The target was a type 12 methyltransferase from a Verrucomicrobiales bacterium, possibly just one domain of the protein. Its binding site was a mostly helical surface of aromatic and aliphatic side chains, dotted with arginines.

Target sequence: MSDALNQFDPLARPYRLLEYLVFQKSLEQCRFALLPALAGCRRVVTIGEGDGRFVAELVRRYPEIEVDCLEGSQAMIARARAWLPEQAAVTFHHADAFCWDYPVAEYDAVVTCFFLDCFRETTLADWVPRVQQALRPAGCWAVAEFCEGGSGWRRWRSQFWLGIMYAFFRILTSLEAKRLPNWKRLLTETGGRVQEEGTIHGGLLEWSTWCWENTRKFA

Starting minibinder, 93 residues: MRRRRRLTPEQREILKQEMLERVKEVQEHGFKDKGVAPEFFDEILEAISADDPEALEELIKEVNRRYAGDGSYNPEAVEFLLDMVAFAIMLMR

This is the structural model for those sequences.
């Protein structure tokens, strides 16, 4: 268990350089595109957010939101705290996201940024319903992820960088995912529907918000 | 963790072979209609294969000279070419 938690801290310096040289601000732009959908939320959970830049901007824009942050790495929690004002309403949970005891129907939003790409579909399939059940009625799941999108040469550009990224993952980490999981199908199969979406960097990155209706009585 | 993370020679070779394969795929499929001039891809592949970052640095200069102010080329595609070359240089150093 603790070994699995530590696997989310192994991003090597060359991957950060890849981000700088190729993506520059695009990853941040993609994460920040989710922020408008969080306006008016009272309680949000972020899962595997990483170095805390998104959470810092979230609480800066919407200081009334209470944020629970699930993070498997103590080193990442320490880095995230450095971005936060001391009075921020943020609670860090050093936890394995797949084992955490999610409260039922307590969150106005769940946020995952570049988290789903790390796992196989079988791992996500057991977990997605548990996260979805943590949403209040009318709540949303906000997602920023890599995408094999684009048309023409932009699609091949997306596939180029995605291939390089997963080669880094294979060499430098023990991440289980070897290709981008079809997380959209997993969300759809639990009844999720896209509310808003967009692409960044010509289709290499995407952001989307997903909602769930109470379908038990209607199905 | 008292040391900087570095790629081992074996890890660099694996990433180099991945780079070569991906550059070949883009050369074969990605630029058939428009974008960056395809003649640079042979030079990129040769320089990566030879572990010759100086050849790649000269290529960056030639790409910049060729496409400076030329509205007939897609600047986003030129940026991709330059990022590809810059990343290859970084893997070698």
């Amino acid at each position: 268990m603790s070994d699995a938690l530590n696997q989310f801290d192994p991003l090597a310096r060359p991957y950060r350089l890849l981000e700088y040289l190729v993506f520059q601000k695009s990853l941040e732009q993609c994460r920040f595109a989710l922020l408008p959908a969080l306006a008016g939320c009272r309680r949000v959970v972020t899962i595997g957010e990483g170095d805390g830049r998104f959470v810092a901007e979230l609480v800066r824009r919407y200081p009334e939101i209470e944020v629970d942050c699930l993070e498997g790495s103590q080193a990442m929690i320490a880095r995230a705290r450095a971005w936060l004002p001391e009075q921020a309403a943020v609670t860090f949970h050093h936890a394995d996201a797949f084992c955490w005891d999610y409260p039922v129907a307590e969150y106005d939003a769940v946020v995952t940024c570049f988290f789903l790409d790390c796992f196989r579909e079988t791992t996500l399939a057991d977990w997605v319903p548990r996260v979805q059940q943590a949403l209040r009625p009318a709540g949303c799941w906000a997602v920023a992820e890599f995408c094999e999108g684009g048309s023409g040469w932009r699609r091949w550009r997306s596939q180029f960088w995605l291939g390089i990224m997963y080669a880094f993952f294979r060499i430098l980490t023990s991440l289980e995912a070897k290709r981008l999981p079809n997380w959209k199908r997993l969300l759809t199969e639990t009844g999720g529907r896209v509310q808003e979406e967009g692409t960044i960097h010509g289709g290499l990155l995407e952001w989307s918000t997903w909602c769930w209706e109470n379908t038990r009585k209607f199905a | 963790m008292r040391r900087r993370r570095r790629l081992t020679p074996e890890q660099r070779e694996i990433l180099k072979q991945e780079m070569l394969e991906r550059v070949k795929e883009v050369q074969e499929h990605g630029f058939k209609d428009k974008g960056v001039a395809p003649e640079f891809f042979d030079e990129i592949l040769e320089a990566i294969s030879a572990d010759d970052p100086e050849a790649l640095e000269e290529l960056i200069k030639e790409v910049n000279r060729r496409y400076a102010g030329d509205g007939s080329y897609n600047p986003e595609a030129v940026e991709f070419l330059l990022d590809m070359v810059a990343f290859a240089i970084m893997l070698m150093r």

The binder began with helices 1 and 4 against the target's stretch from W153 to L172, and also reached target P14, L17 and L18. Each round mutated the running best binder. Every structure and outcome here was computed, and none was measured.

## Round 1

In silico, affinity fell sharply with L to K at position 15, F to L at 80, M to I at 84 and M to L at 90. No reliable pose emerged. Binder L15 had rested on target A167, F168 and I171, an awkward place for a charge, and F80 on target W153, R157, F160 and W161. Either substitution could have hurt.

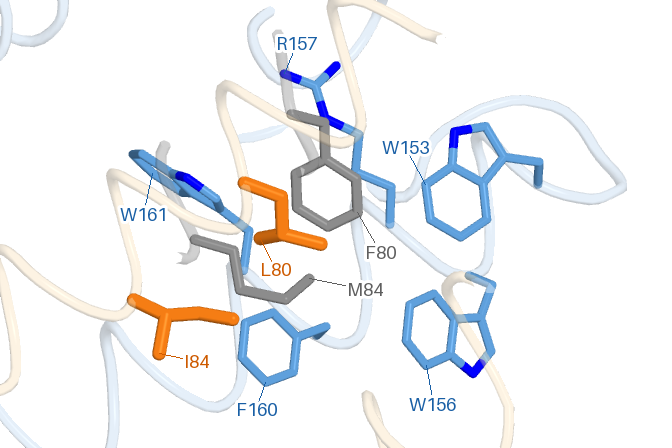
F to L at 80 and M to I at 84 near target W153, F160 and W161, with old side chains gray, new ones orange and target residues blue. In every panel, a dashed line is a polar contact in that particular model; the discussion ignores those that don't recur across predictions.

## Round 2

When R to I at position 5, R to Y at 22 and E to Y at 76 were introduced, predicted binding was greatly weakened. Binder Y22 hydrogen-bonded to the target backbone, but neutral Y76 could not keep the salt bridges to target R154 and R157. The pose shifted, and binder F80 left target W161.

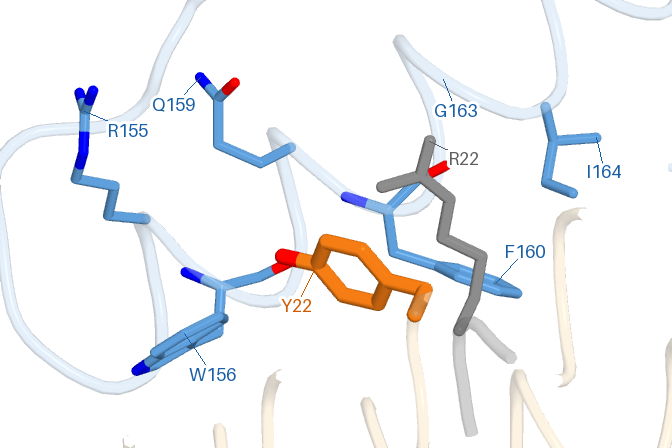
R to Y at 22, with target W156, Q159 and F160.

## Round 3

L to M at position 15, G to A at 30 and A to R at 86 were expected to improve binding. Binder M15 kept the leucine's hydrophobic partners, while R86 found no lasting contact. The methyl of A30, in helix 1, settled against target W153 and W156, which glycine had only grazed. That packing, and alanine's preference for helices, may have helped. All three mutations were carried forward.

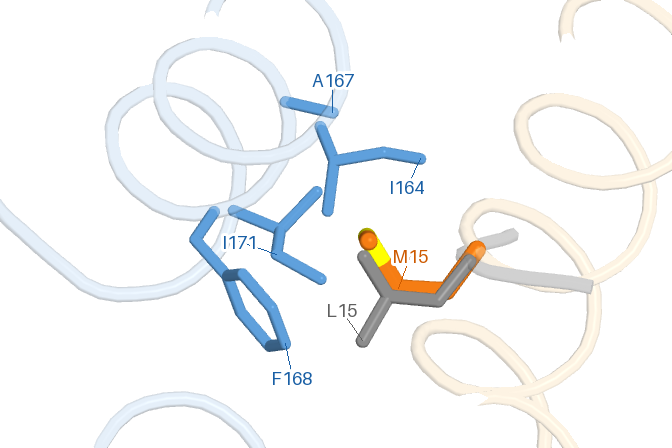
L to M at 15, with target A167, F168 and I171.

## Round 4

Next came M to W at position 19, E to Q at 76, D to E at 83 and M to Q at 90, and the predicted outcome was a steep decline. The binder docked differently, with Q76 moving from target R154 and R157 to I171. Tryptophan may have been too bulky for the methionine's place against target F160 and I164.

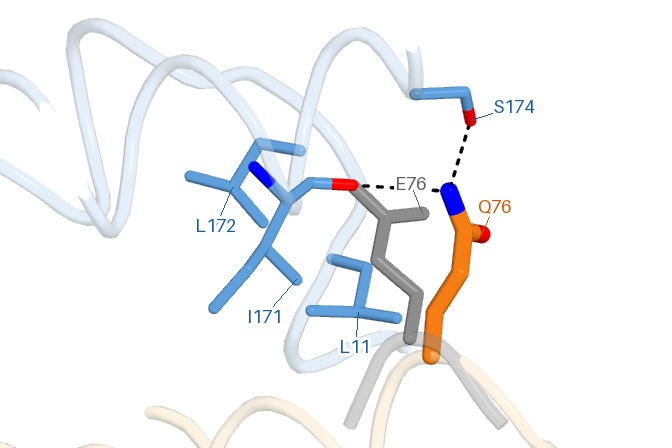
E to Q at 76 near target I171, with the old binder laid onto the new pose.

## Round 5

With R to S at position 2, R to F at 5, R to L at 22 and A to I at 77, modelled affinity was on par with the running best. Binder F5 gained target P14 and L17, and L22 added target I164 to F160 and G163. Losses elsewhere, including binder Q11's hydrogen bond to the target's I171 backbone, may have offset this.

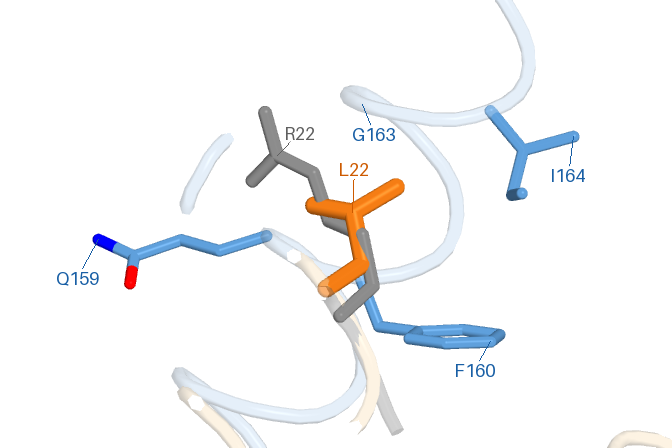
R to L at 22, with target F160, G163 and I164.

## Round 6

Introducing R to Y at position 3, E to R at 76 and F to N at 87 severely weakened predicted binding, leaving no dependable pose. Binder F87, in helix 4, had sat among target L18, W161, I164 and F168. Small, polar asparagine seemed a poor substitute there, though the charge reversal at 76 could have contributed.

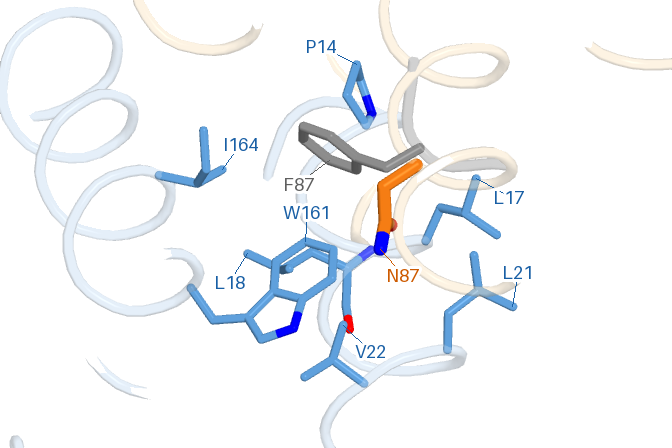
F to N at 87 near target L18, W161 and I164, with the variant laid onto the earlier pose.

## Round 7

R to E at position 5, F to V at 31 and E to R at 76 were expected to leave binding about as it was. Binder V31 lost target W153, and R76 kept W153 but gave up the salt bridges. Those bridges thus looked dispensable, making position 87 the likelier culprit in round 6.

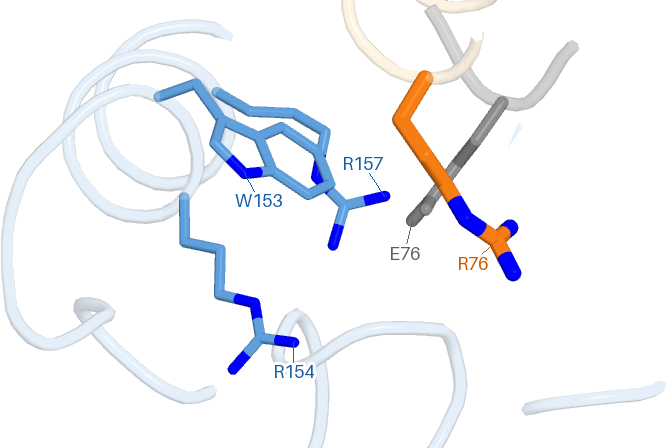
E to R at 76, with target W153, R154 and R157.

## Round 8

The binder received R to T at position 22, H to V at 29 and K to M at 34, and computed binding declined. Shorter T22 held target F160 but no longer reached G163. Binder M34 picked up target W153, perhaps too little to make up for A30 slipping off W153 and W156.

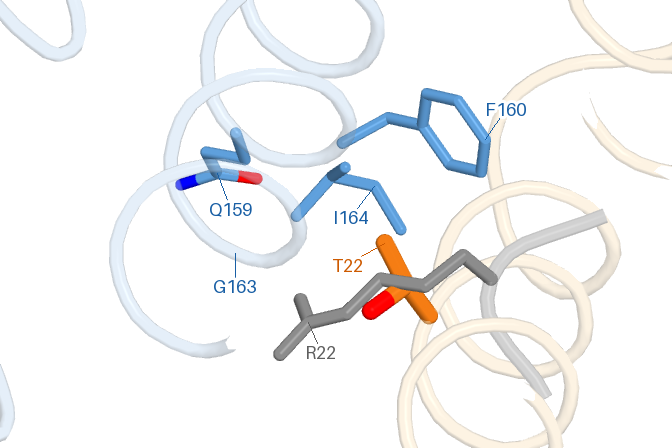
R to T at 22, with target F160 and G163.

## Round 9

In silico, affinity stayed roughly level with L to Y at position 7, M to Y at 15 and M to I at 90. Binder Y7 lost target L172 and Y15 lost target A167, while I90 added target L21. The hydrophobic gains and losses may have balanced.

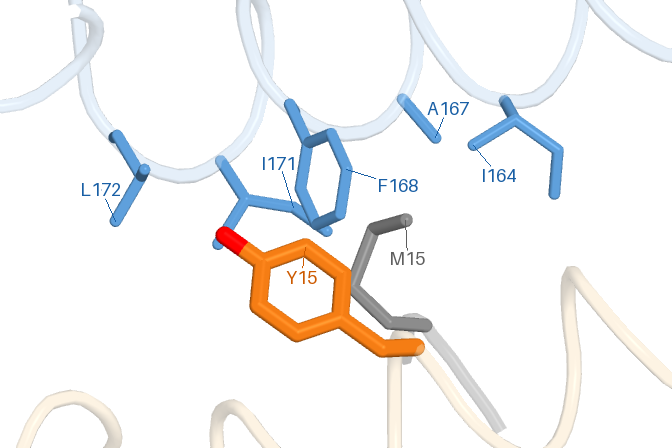
M to Y at 15, with target A167, F168 and I171.

## Round 10

When M to F at position 15, E to Q at 18 and R to K at 22 went in, predicted binding was essentially unchanged. Binder F15 extended to target L172, and K22 lay along target F160, G163 and I164. Neutral Q18 dropped the salt bridge to target R170, apparently an affordable loss here.

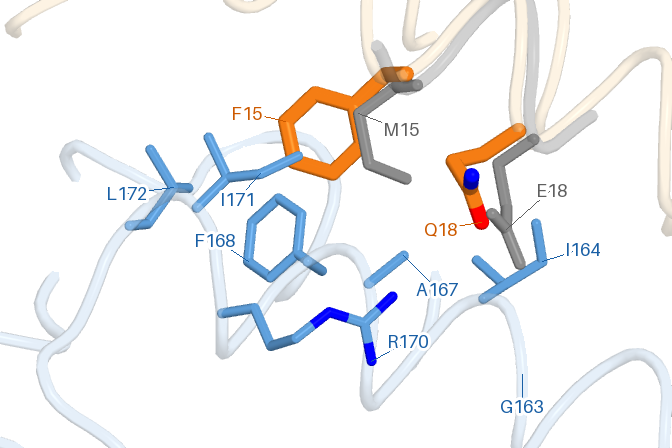
M to F at 15 and E to Q at 18, with target F168, R170 and L172.

## Round 11

E to Q at position 18, M to E at 19, A to S at 30 and F to L at 80 were expected to weaken binding drastically. No convincing pose was found. Since Q18 had been tolerated, likelier causes were a charge where binder M19 had met target F160 and I164, or the repeated loss of F80's ring.

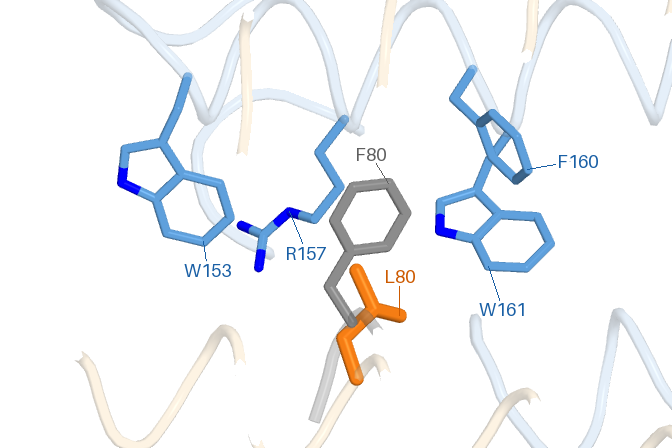
F to L at 80 near target W153, F160 and W161, with the variant laid onto the earlier pose.

## Round 12

The mutations were E to R at position 25, D to E at 83 and M to A at 90, and the predicted outcome was an improvement. One methylene longer than aspartate, binder E83 formed a salt bridge with target R157 and a hydrogen bond to W161, a plausible source of the gain. It had made neither in round 4's different pose. Binder R25 only brushed target W156, and A90 still touched target L17. This variant became the running best.

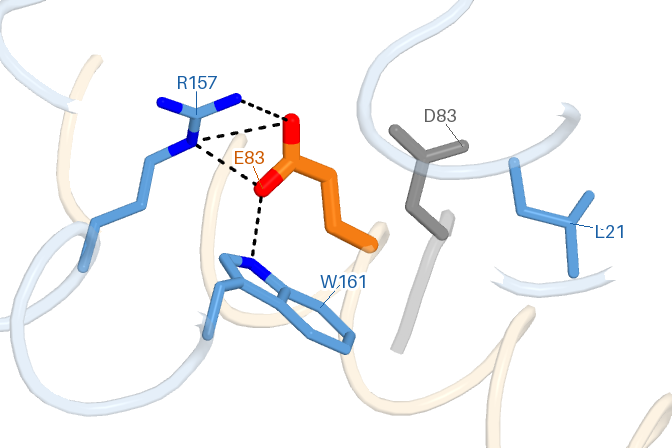
D to E at 83, with target R157 and W161.

## Round 13

Modelled affinity dropped far below the running best with R to K at position 22, V to A at 23 and F to V at 87. Of the phenylalanine's partners, binder V87 kept only target W161. The pose shifted, pulling binder M19 and A23 off target F160 and bringing K22 near the like charge of target R31. Lysine had been tolerated earlier, so the shrunken hydrophobic side chains were more suspect.

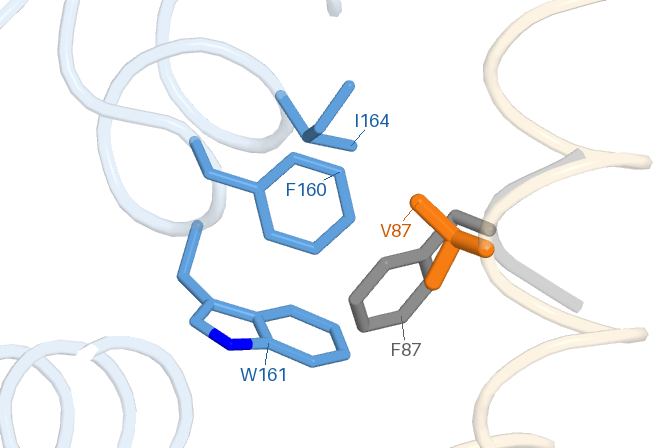
F to V at 87 near target W161 and I164, with the old binder laid onto the new pose.

## Round 14

Introducing E to L at position 18, R to E at 22, F to L at 87 and A to S at 90 greatly weakened predicted binding. Binder L87 fell short of target F168, E22 retained only target F160, and S90 hardly met target L17. With the salt bridge to target R170 also gone, the cost was probably shared.

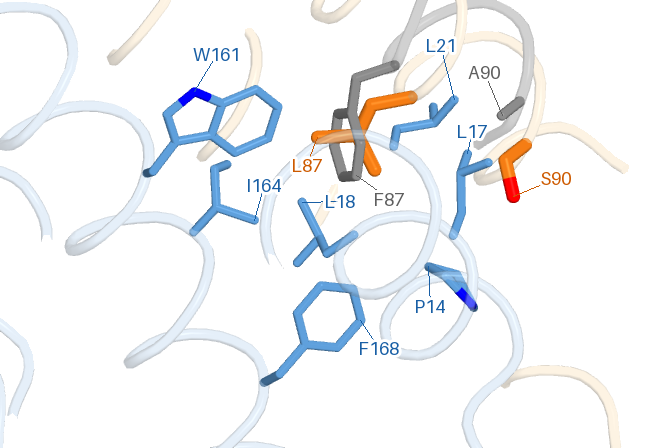
F to L at 87 and A to S at 90, with target L17, L18 and F168.

## Round 15

R to M at position 5, N to G at 74, E to K at 76 and L to M at 91 were expected to weaken binding sharply. Binder G74 lost target W153, and in a different pose K76 moved from target R154 to I171 and L172. The contacts did not reveal what drove the rearrangement.

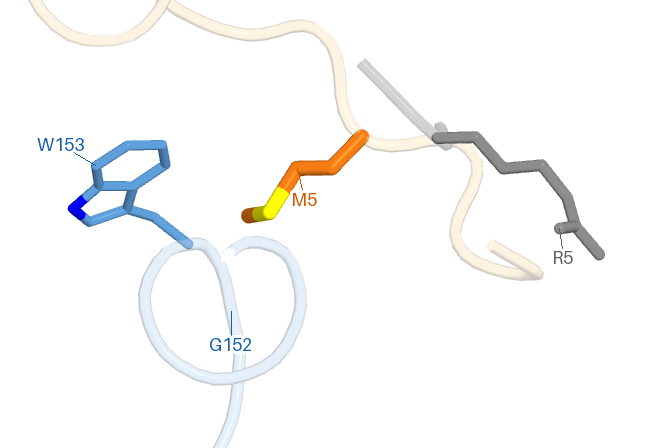
R to M at 5 near target G152, with the old binder laid onto the new pose.

## Round 16

After V to I at position 26, E to K at 83 and F to Y at 87, the computed outcome was a large decline, with no trustworthy pose. Binder K83 would have faced the positive charge of target R157, and Y87 would have pushed a hydroxyl into a hydrophobic patch. Either might have disrupted docking.

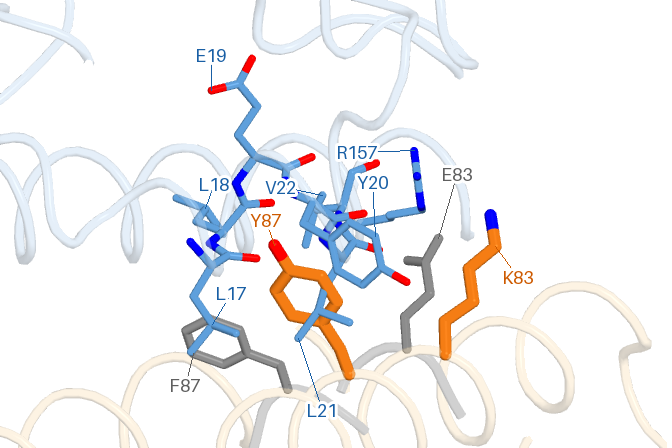
F to Y at 87 and E to K at 83 near target L18, L21 and R157, with the variant laid onto the earlier pose.

## Round 17

In silico, affinity improved with R to P at position 3, R to L at 5, R to L at 22 and A to L at 37. In the binder's N-terminal loop, P3 now lay against target R16, L17 and Y20, and L5 against target P14, L17 and F168. Binder L22 kept the arginine's partners, and L37 made no stable contact. Trading loosely engaged arginines for nonpolar packing probably helped, although a similar trade in round 5 had brought no net gain. All four mutations were kept.

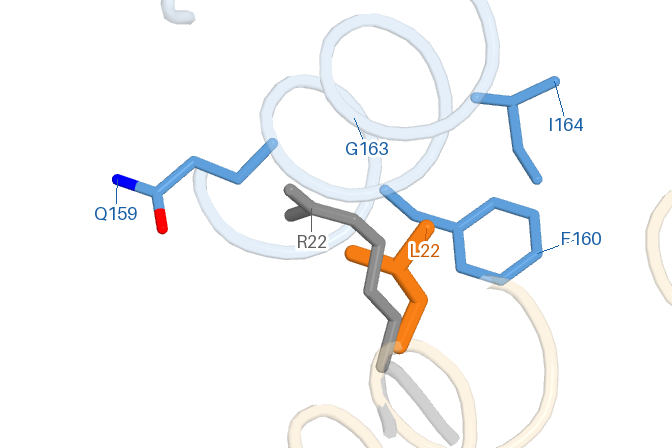
R to L at 22, with target F160, G163 and I164.

## What the target wants

The best design combined rounds 3, 12 and 17. It was predicted to bind far better than the start, with a confidently modelled interface.

Final sequence: MRPRLRLTPEQREIMKQEMLELVKRVQEHAFKDKGVLPEFFDEILEAISADDPEALEELIKEVNRRYAGDGSYNPEAVEFLLEMVRFAIALMR

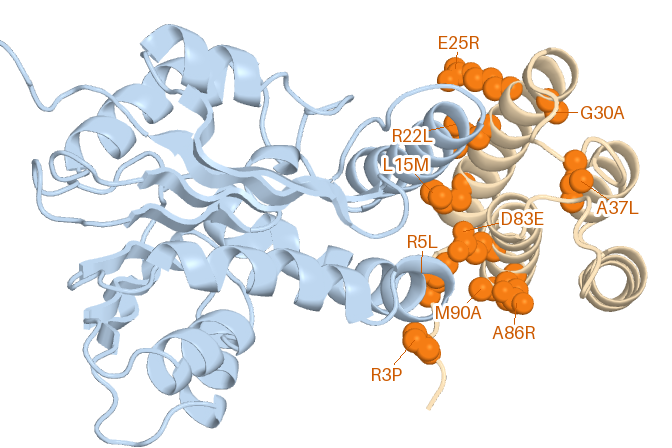
The final complex, with the target pale blue, the binder pale orange and side chains that differ from the start as orange spheres.

Mutations always came in groups, so lessons about single positions remain inferences. The predictions favored phenylalanine at binder positions 80 and 87, against the target's hydrophobic surface around W161. Every variant replacing either fared far worse.

In helix 1, they favored a sizeable hydrophobic residue at 15 against target F168 and I171, methionine at 19 and valine at 23 against target F160, and leucine, arginine or lysine at 22 to span target F160 and G163. Alanine at 30, glutamate at 83 near target R157 and W161, and nonpolar residues at 3 and 5 beside target L17 all accompanied gains, although the final model no longer showed E83's salt bridge.

The salt bridges from binder positions 18 and 76 looked negotiable. The predictions argued instead against charges at 15 or 19, lysine at 83, and smaller or more polar replacements for the two central phenylalanines.